Nanobody design against a Pseudolabrys taiwanensis flavin reductase

The target was flavin reductase from Pseudolabrys taiwanensis, possibly a single domain of the protein.

Target sequence: MCEALARLFQMDASLGLPPKMTVSFATDEAATKRDAFRRAMRGLASGVCIVAAGYAEHRAGIVATSVSSFSLSPPTLLVCVAHRSSLSPALRRFCHFSVNILRASQADLADRFSGQTGTEGSKRFAAGDWITLVTGAPVLVDALASIDCDVDEIIDRHTHSIVLGRVAAVRADEGGDALGHRLGSYFRIGDNGDQKGSA

Starting nanobody, numbered sequentially along its chain: QVQLVETGGGLVQAGGSLRLSCAASGNISSIRHMGWFRQAPGKQRELVAAITKFGFKDYADSVKGRFTISRDNTKGSVYLQMNSLKPEDTAVYYCAALLRGRDIPEADYWGRGTQVTVSS

Predicted complex (target, then binder):
Amino acid sequence: MCEALARLFQMDASLGLPPKMTVSFATDEAATKRDAFRRAMRGLASGVCIVAAGYAEHRAGIVATSVSSFSLSPPTLLVCVAHRSSLSPALRRFCHFSVNILRASQADLADRFSGQTGTEGSKRFAAGDWITLVTGAPVLVDALASIDCDVDEIIDRHTHSIVLGRVAAVRADEGGDALGHRLGSYFRIGDNGDQKGSA
Amino acid sequence: QVQLVETGGGLVQAGGSLRLSCAASGNISSIRHMGWFRQAPGKQRELVAAITKFGFKDYADSVKGRFTISRDNTKGSVYLQMNSLKPEDTAVYYCAALLRGRDIPEADYWGRGTQVTVSS
Repeated sequence: MCEALARLFQMDASLGLPPKMTVSFATDEAATKRDAFRRAMRGLASGVCIVAAGYAEHRAGIVATSVSSFSLSPPTLLVCVAHRSSLSPALRRFCHFSVNILRASQADLADRFSGQTGTEGSKRFAAGDWITLVTGAPVLVDALASIDCDVDEIIDRHTHSIVLGRVAAVRADEGGDALGHRLGSYFRIGDNGDQKGSA
Repeated sequence: QVQLVETGGGLVQAGGSLRLSCAASGNISSIRHMGWFRQAPGKQRELVAAITKFGFKDYADSVKGRFTISRDNTKGSVYLQMNSLKPEDTAVYYCAALLRGRDIPEADYWGRGTQVTVSS
């Protein structure tokens, strides 16, 4: 056996972990990209919503910052929902949901629906005033605005679904500051309405 | 405007099986929920099984483990596989459709019904 082959076999044997080294390299690159993406997305200032669905003790609701207008013709929005979220089965069961755009004063309600207070399931709805409009979804009376939707489509990808909502009704209040989220913190998104030139 | 037509009813011995089919026509893309109800003589109509456009299934306690609902959204069809049939399952079975998600067992559209008779 030539010395070059003996070195090669000894290096393979001494490294004893080529599959682990390969897995570690791929895992490290993927983990680095995921962490960089997460950090970048923390910088995106977003409006805070509660997305709610269901009926009575089967109600589910989550905090979401992934709501987007999708179309005006017909009026349609989207939201991204994790498959593991309690909202996911409610969307499939009840085929409806509401998007409740929160006021700056409603951070405690956002904490409740994000799980920060330990309240789970339909008990989250004990705070706030909830009504129905057209679809039967729970609609928050005191929100800055509420959008009542039929589920139009659910597109499953990776760990989440893109959920298209066909707007059935809208409840909006005029004026007021929105609740924002950036860098893991809530803050007020206000309008400096004292500028006369804007009129 | 949705029309529902049931097929597959009939007479079967206890312990036997039947498969009900319901075909929807018209504006089938608007249907959110489909299901089966049944009504025995002198009794109120009751929900047997329901399935949503997105595959959520619900069953009456009396049929769990024996009946299976399925749906083909492309064809607008819903099916009820009924196994281990009992005389108590004897009823007229109605296909139903709802355009909106409700917890109320009221349908927007009904089929004419198909008789299922289970003999001892």

All structures and binding effects described here were computed, and none is an experimental result.

The first candidate had arginine in place of Phe54 and threonine in place of Phe56, both in CDR2, and isoleucine in place of Asp103 in CDR3. It was predicted to bind far more weakly than the starting design, which remained the reference for comparison. No reliable bound structure emerged. Originally, Phe54 had rested on the target's Arg92, Cys95, Val151, Glu153 and Ile154, and Phe56 on its Arg92 and Arg93. Since Asp103 had only grazed the target, losing both rings was the likelier cause.

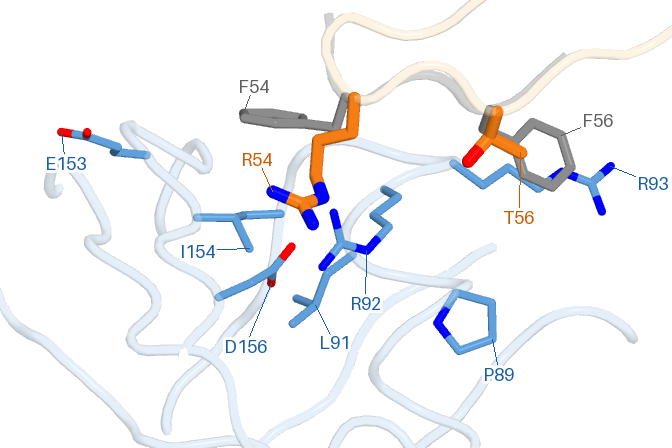
Arginine in place of Phe54 and threonine in place of Phe56, laid onto the earlier pose near target Arg92, Arg93 and Ile154, with old side chains gray, new ones orange and target residues blue. Only one of the repeated predictions is pictured each time, with dashes for its possible hydrogen bonds; the text follows the consensus of the predictions, so the two can differ.

Leucine in place of Arg32 and serine in place of His33, both in CDR1, came with tyrosine in place of Arg100 in CDR3. The set was expected to reduce affinity and was dropped. Leu32 still touched target Asp150 but left Cys95, and Ser33 lost the histidine's hydrogen bond to the backbone of target Arg93. Tyr100 formed hydrogen bonds with target Val151 and Asp152, but being neutral, it could not keep the salt bridge to Asp150. The new bonds apparently did not repay these losses.

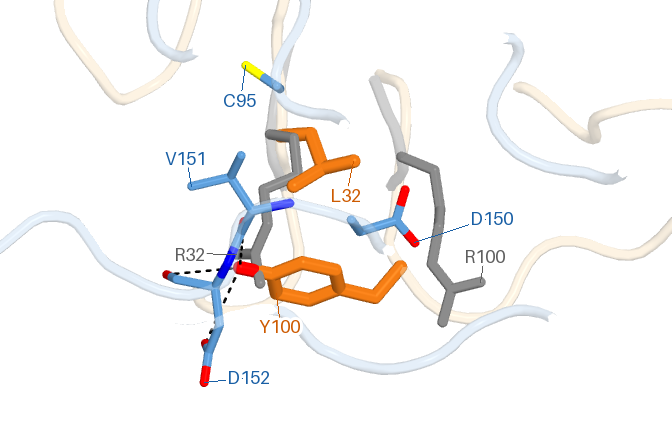
Tyrosine in place of Arg100 and leucine in place of Arg32 near target Cys95, Asp150 and Asp152, with the old binder laid onto the new pose.

With tryptophan in place of Phe56 and alanine in place of Leu99, the next candidate was predicted to bind more tightly, and it became the reference. Trp56 lay against target Arg92 and Arg93 as the phenylalanine had, perhaps offering their long, charged side chains a broader aromatic face. Nearby, the binder's Phe54 gained a backbone hydrogen bond to target Arg92 and a contact with Asp152. Neither residue at position 99 made lasting contact, although an indirect effect there could not be excluded.

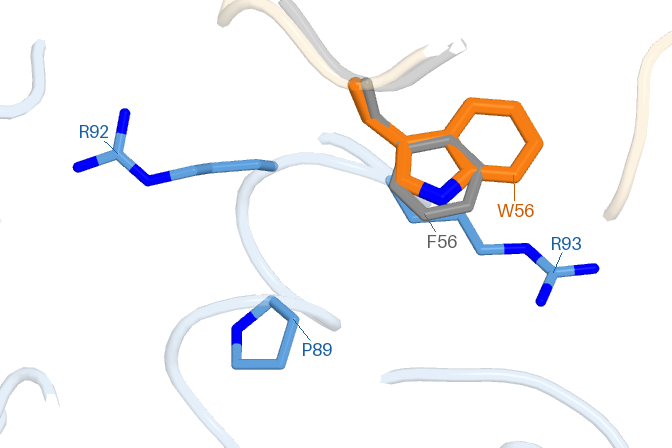
Tryptophan in place of Phe56 beside target Pro89, Arg92 and Arg93.

Asparagine in place of Arg32, paired with tyrosine in place of Phe54, was computed to be unfavorable, so neither was kept. Asn32 held on to target Cys95 but no longer reached Asp150. Tyr54 preserved most of the ring's packing and added hydrogen bonds to the backbone of target Val151 and Asp152. Burying a hydroxyl in this partly nonpolar site may have cost more than those bonds returned, but the pairing left the cause open.

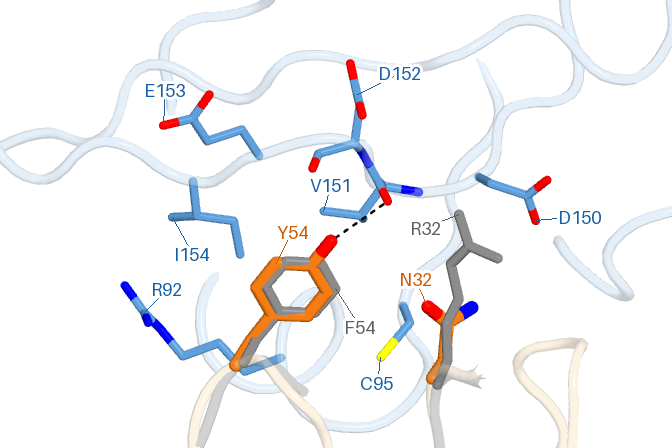
Tyrosine in place of Phe54 and asparagine in place of Arg32 among target Arg92, Cys95, Asp150, Val151 and Asp152.

Another candidate combined leucine in place of Arg32, aspartate in place of Arg100 and arginine in place of Gly101. Its predicted effect was negative, and the reference stood. Leu32 and Asp100 made no lasting contact, and Arg101 took over the salt bridge to target Asp150. The binder's His33 also lost its hold on target Arg93 and Phe94, and Thr52 slipped off target Cys95. Moving the positive charge one position along thus preserved the charge pairing, but the surrounding fit seemed to suffer.

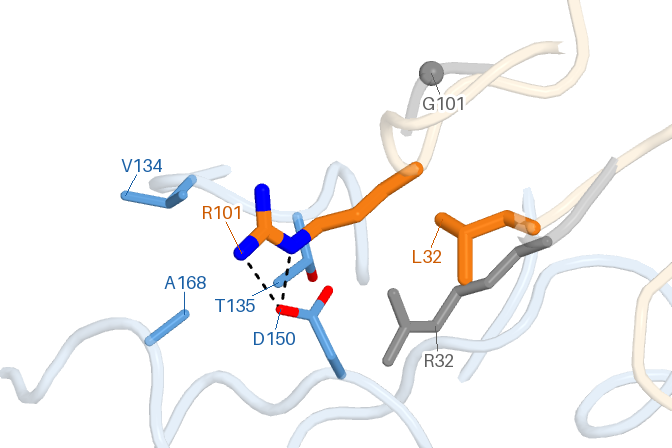
Arginine in place of Gly101 and leucine in place of Arg32 near target Thr135 and Asp150, with the old binder laid onto the new pose.

Phenylalanine in place of Trp56, glutamate in place of Arg102 and glycine in place of Asp103 together left predicted affinity about the same, and were not adopted. Phe56 covered the same target arginines as the tryptophan. Gly103 gave up a salt bridge to target Arg93, while the binder's Glu102 and Arg32 gained bridges to target Arg166 and Asp150, respectively. These changes may have offset one another.

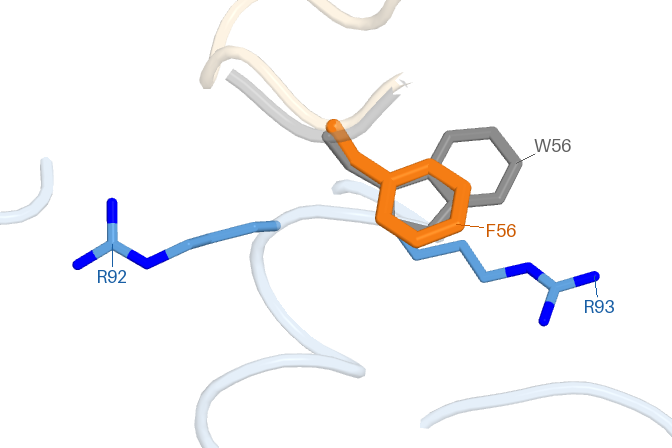
Phenylalanine in place of Trp56 beside target Arg92 and Arg93.

Tryptophan in place of Arg102, tried alone, was computed to be roughly neutral, leaving the reference unchanged. The arginine had no persistent partner, whereas the new ring settled against target Tyr55 and Phe94. The binder's Arg100 picked up target Val134, but His33 lost Phe94, so the added aromatic packing may have been more an exchange than a gain.

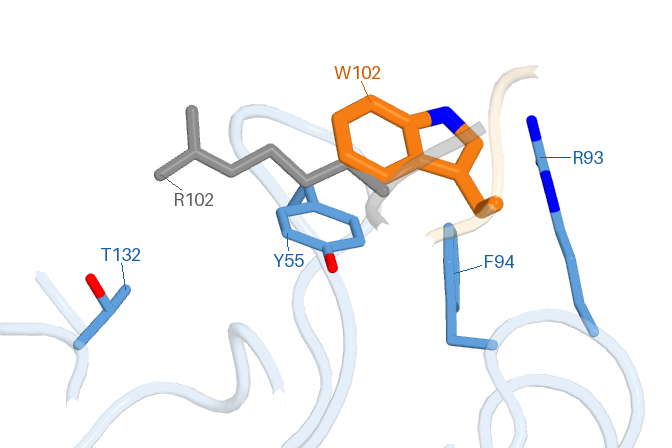
Tryptophan in place of Arg102 near target Tyr55, Arg93 and Phe94.

Serine in place of Thr52, leucine in place of Phe54 and tyrosine in place of Pro105 were expected to enhance affinity, and all three entered the reference. Ser52 kept the hydrogen bond to the backbone of target Arg92 while shedding the threonine's packing. Leu54 lost its backbone hydrogen bond and the contacts with acidic target Asp152 and Glu153, but still touched Arg92, Cys95, Val151 and Ile154. Tyr105, like the proline, had no regular partner. The binder's Arg32 now bonded to target Thr135 and Asp150, and Arg100 reached Val134. A less bulky CDR2 may have let the other loops seat better, though no single swap could be credited.

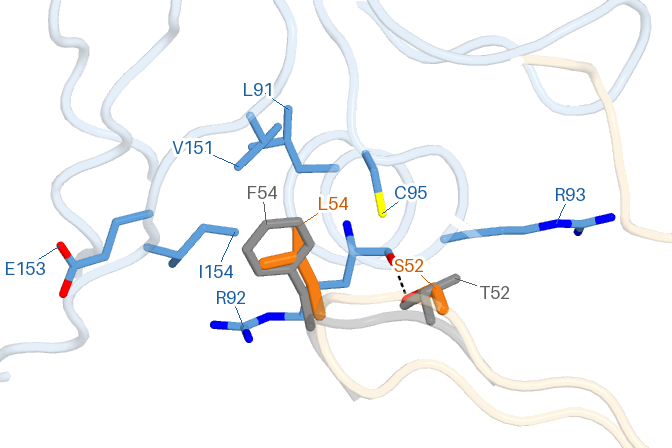
Leucine in place of Phe54 and serine in place of Thr52 among target Arg92, Cys95, Val151 and Ile154.

A candidate with lysine in place of Arg32 and serine in place of Leu54 scored far below the reference in the predictions and was set aside. Lys32 retained the salt bridge to target Asp150 but lost the arginine's hydrogen bonds to the backbone of Phe94, Cys95 and Thr135. Ser54 touched only target Arg92. Withdrawing from the target's nonpolar Cys95, Val151 and Ile154 was plausibly a major cost.

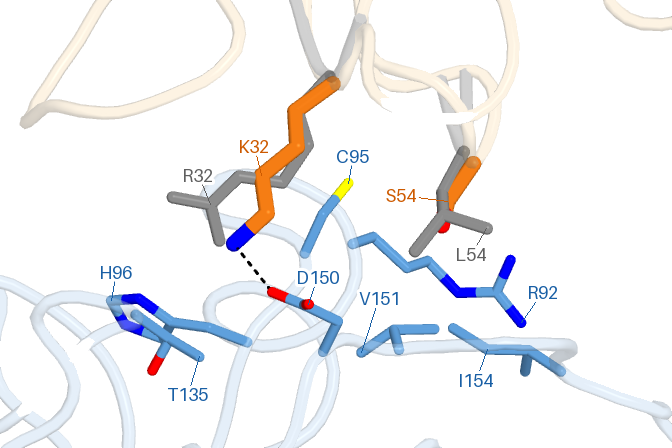
Lysine in place of Arg32 and serine in place of Leu54 near target Arg92, Cys95, Asp150 and Val151.

Valine in place of Leu54, on its own, was predicted to bind far more weakly and was discarded. The shorter side chain still met target Arg92, Cys95 and Ile154 but missed Val151. In CDR3, Arg100 lost target Val134 and the Asp150 salt bridge, and Gly101 lost its backbone hydrogen bond to target Tyr55, although Asp103 gained a bond to that residue. Nonpolar character was evidently not enough: position 54 seemed to need leucine's reach as well.

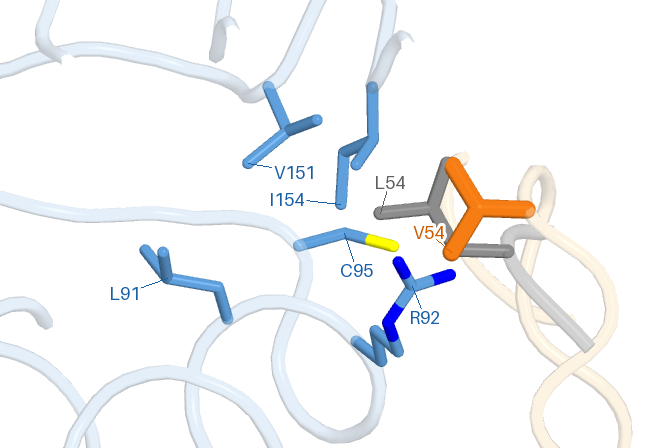
Valine in place of Leu54 among target Arg92, Cys95, Val151 and Ile154.

Glycine in place of Ser52 was expected to reduce affinity sharply, so the serine stayed. Without a side chain, this position lost its hydrogen bond to the backbone of target Arg92, and the binder's Gly101 also came away from target Tyr55. Both threonine and serine had made the Arg92 bond, which suggested that their shared hydroxyl anchored CDR2 to the target's helix.

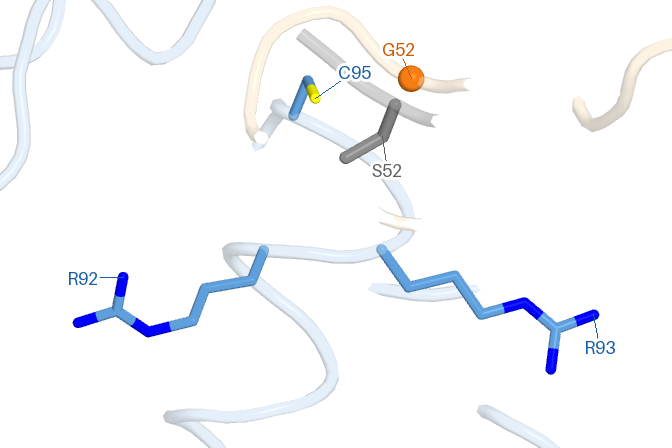
Glycine in place of Ser52 beside target Arg92, Arg93 and Cys95.

For asparagine in place of Gly101, the predicted effect was strongly negative, and the swap was rejected. The glycine's backbone had hydrogen-bonded to target Tyr55, whereas Asn101 only brushed target Thr135. Glycine takes little room and allows backbone angles that other residues resist, either of which may have mattered to the shape of CDR3.

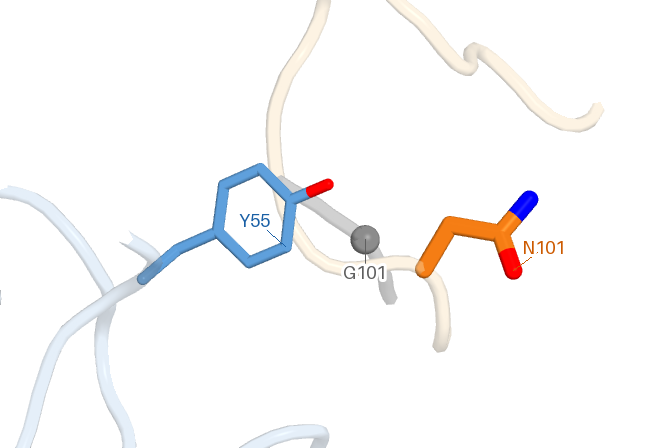
Asparagine in place of Gly101 near target Tyr55.

Glutamate in place of Arg32, valine in place of Leu54 and tryptophan in place of Arg100 were computed to be highly unfavorable together, and none was retained. The candidate had no dependable bound structure from which to read contacts. Both arginines had paired with target Asp150, so the swaps removed its partners and put a like charge nearby, on top of a valine already predicted to be costly.

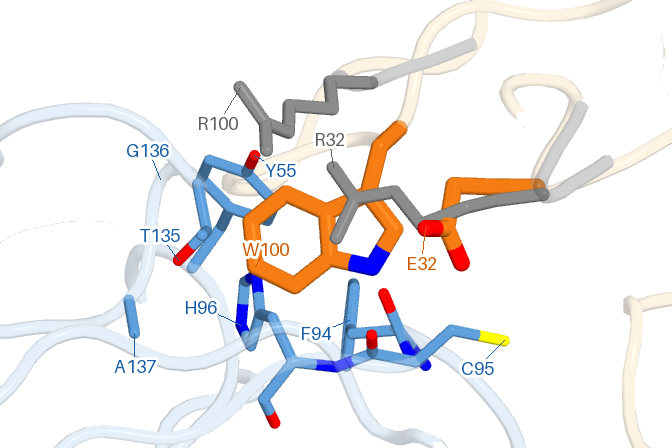
Tryptophan in place of Arg100 and glutamate in place of Arg32, laid onto the earlier pose near target Phe94, Cys95 and Thr135.

Asparagine in place of Arg32, this time alone, was expected to enhance affinity and was carried into the reference. Asn32 kept only the packing on target Cys95, giving up the arginine's backbone partners and its salt bridge to Asp150. The binder's Arg100 still paired with that aspartate, and Arg102 gained a salt bridge to target Glu57. The contacts did not readily explain the gain. The result also cast suspicion on Tyr54 in the earlier pairing, although the surrounding sequence had since changed.

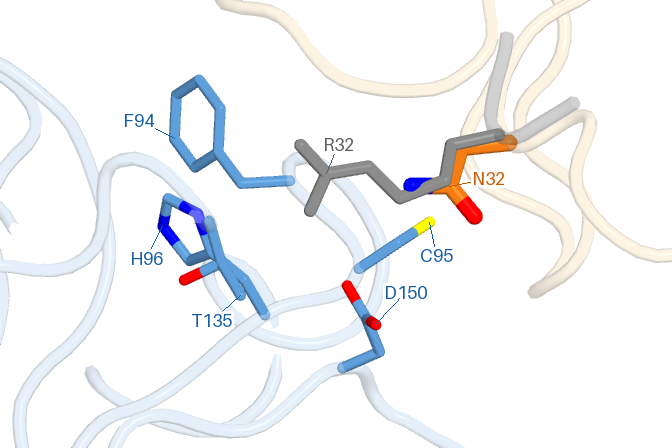
Asparagine in place of Arg32 near target Phe94, Cys95, Thr135 and Asp150.

Lysine in place of Arg100 with serine in place of Gly101 was predicted to bind far more weakly, and the reference was kept. Despite its positive charge, Lys100 lost both the salt bridge to target Asp150 and the packing on Val134 and Thr135. Where the glycine had only grazed target Tyr55, Ser101 bonded to target Phe94 and His96. The binder's Asp103 engaged target Arg93 and Phe94, while Arg102 let go of Glu57. CDR3 appeared to have shifted into a poorer arrangement, for which either swap could have been responsible.

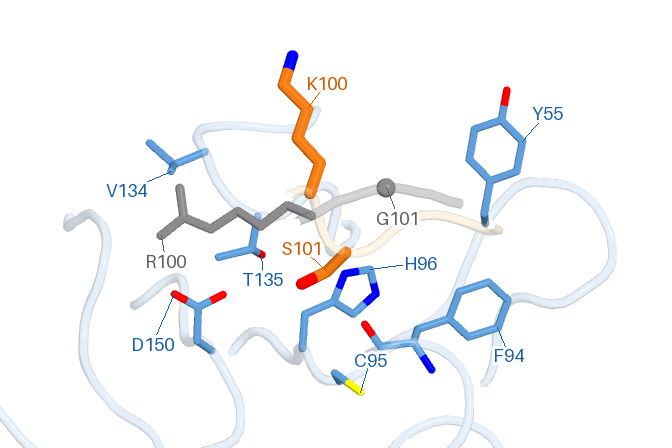
Serine in place of Gly101 and lysine in place of Arg100 near target Phe94, His96, Thr135 and Asp150.

The best design overall differed from the start by Asn32, Ser52, Leu54, Trp56, Ala99 and Tyr105. It was predicted to bind far more tightly than the starting nanobody, with a confidently modelled interface.

Final sequence: QVQLVETGGGLVQAGGSLRLSCAASGNISSINHMGWFRQAPGKQRELVAAISKLGWKDYADSVKGRFTISRDNTKGSVYLQMNSLKPEDTAVYYCAALARGRDIYEADYWGRGTQVTVSS

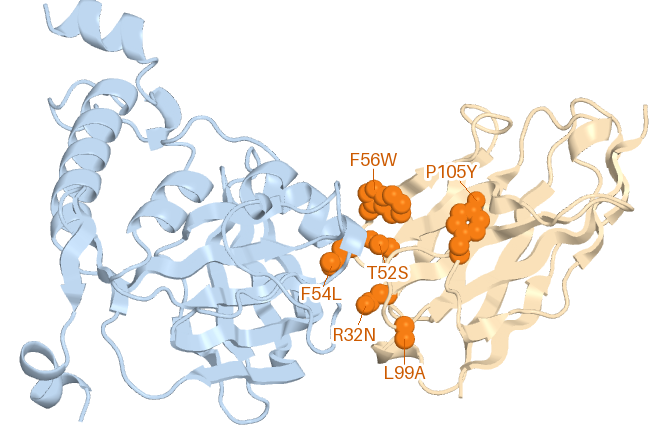
The whole final complex, with the target pale blue, the binder pale orange and the side chains that differ from the start as orange spheres.

The predictions favored a binder whose CDR2 gripped the target's helix at Arg92 and Arg93 and the adjoining strand at Val151 and Ile154. That meant a small hydroxyl side chain at binder position 52 for the backbone of target Arg92, a nonpolar residue with leucine's reach at 54, and an aromatic ring at 56 over the target arginines. In the final model, the binder's His33 and Lys53 added hydrogen bonds to the backbone of target Arg93 and Val151, respectively, and a compact, neutral asparagine at 32 sufficed against target Cys95. In CDR3, the predictions favored arginine at 100, pairing with target Asp150 and lying on Val134 and Thr135, followed by glycine at 101. Position 102 was more tolerant.

The clearest things to avoid, because each swap alone carried a large predicted cost, were valine at binder position 54, glycine at 52 and asparagine at 101. Polar residues at 54 and replacements for Arg100 also fared poorly, though only ever in combination with other swaps. Extra hydrogen bonds or salt bridges did not reliably improve predicted affinity when they came at the expense of these anchors.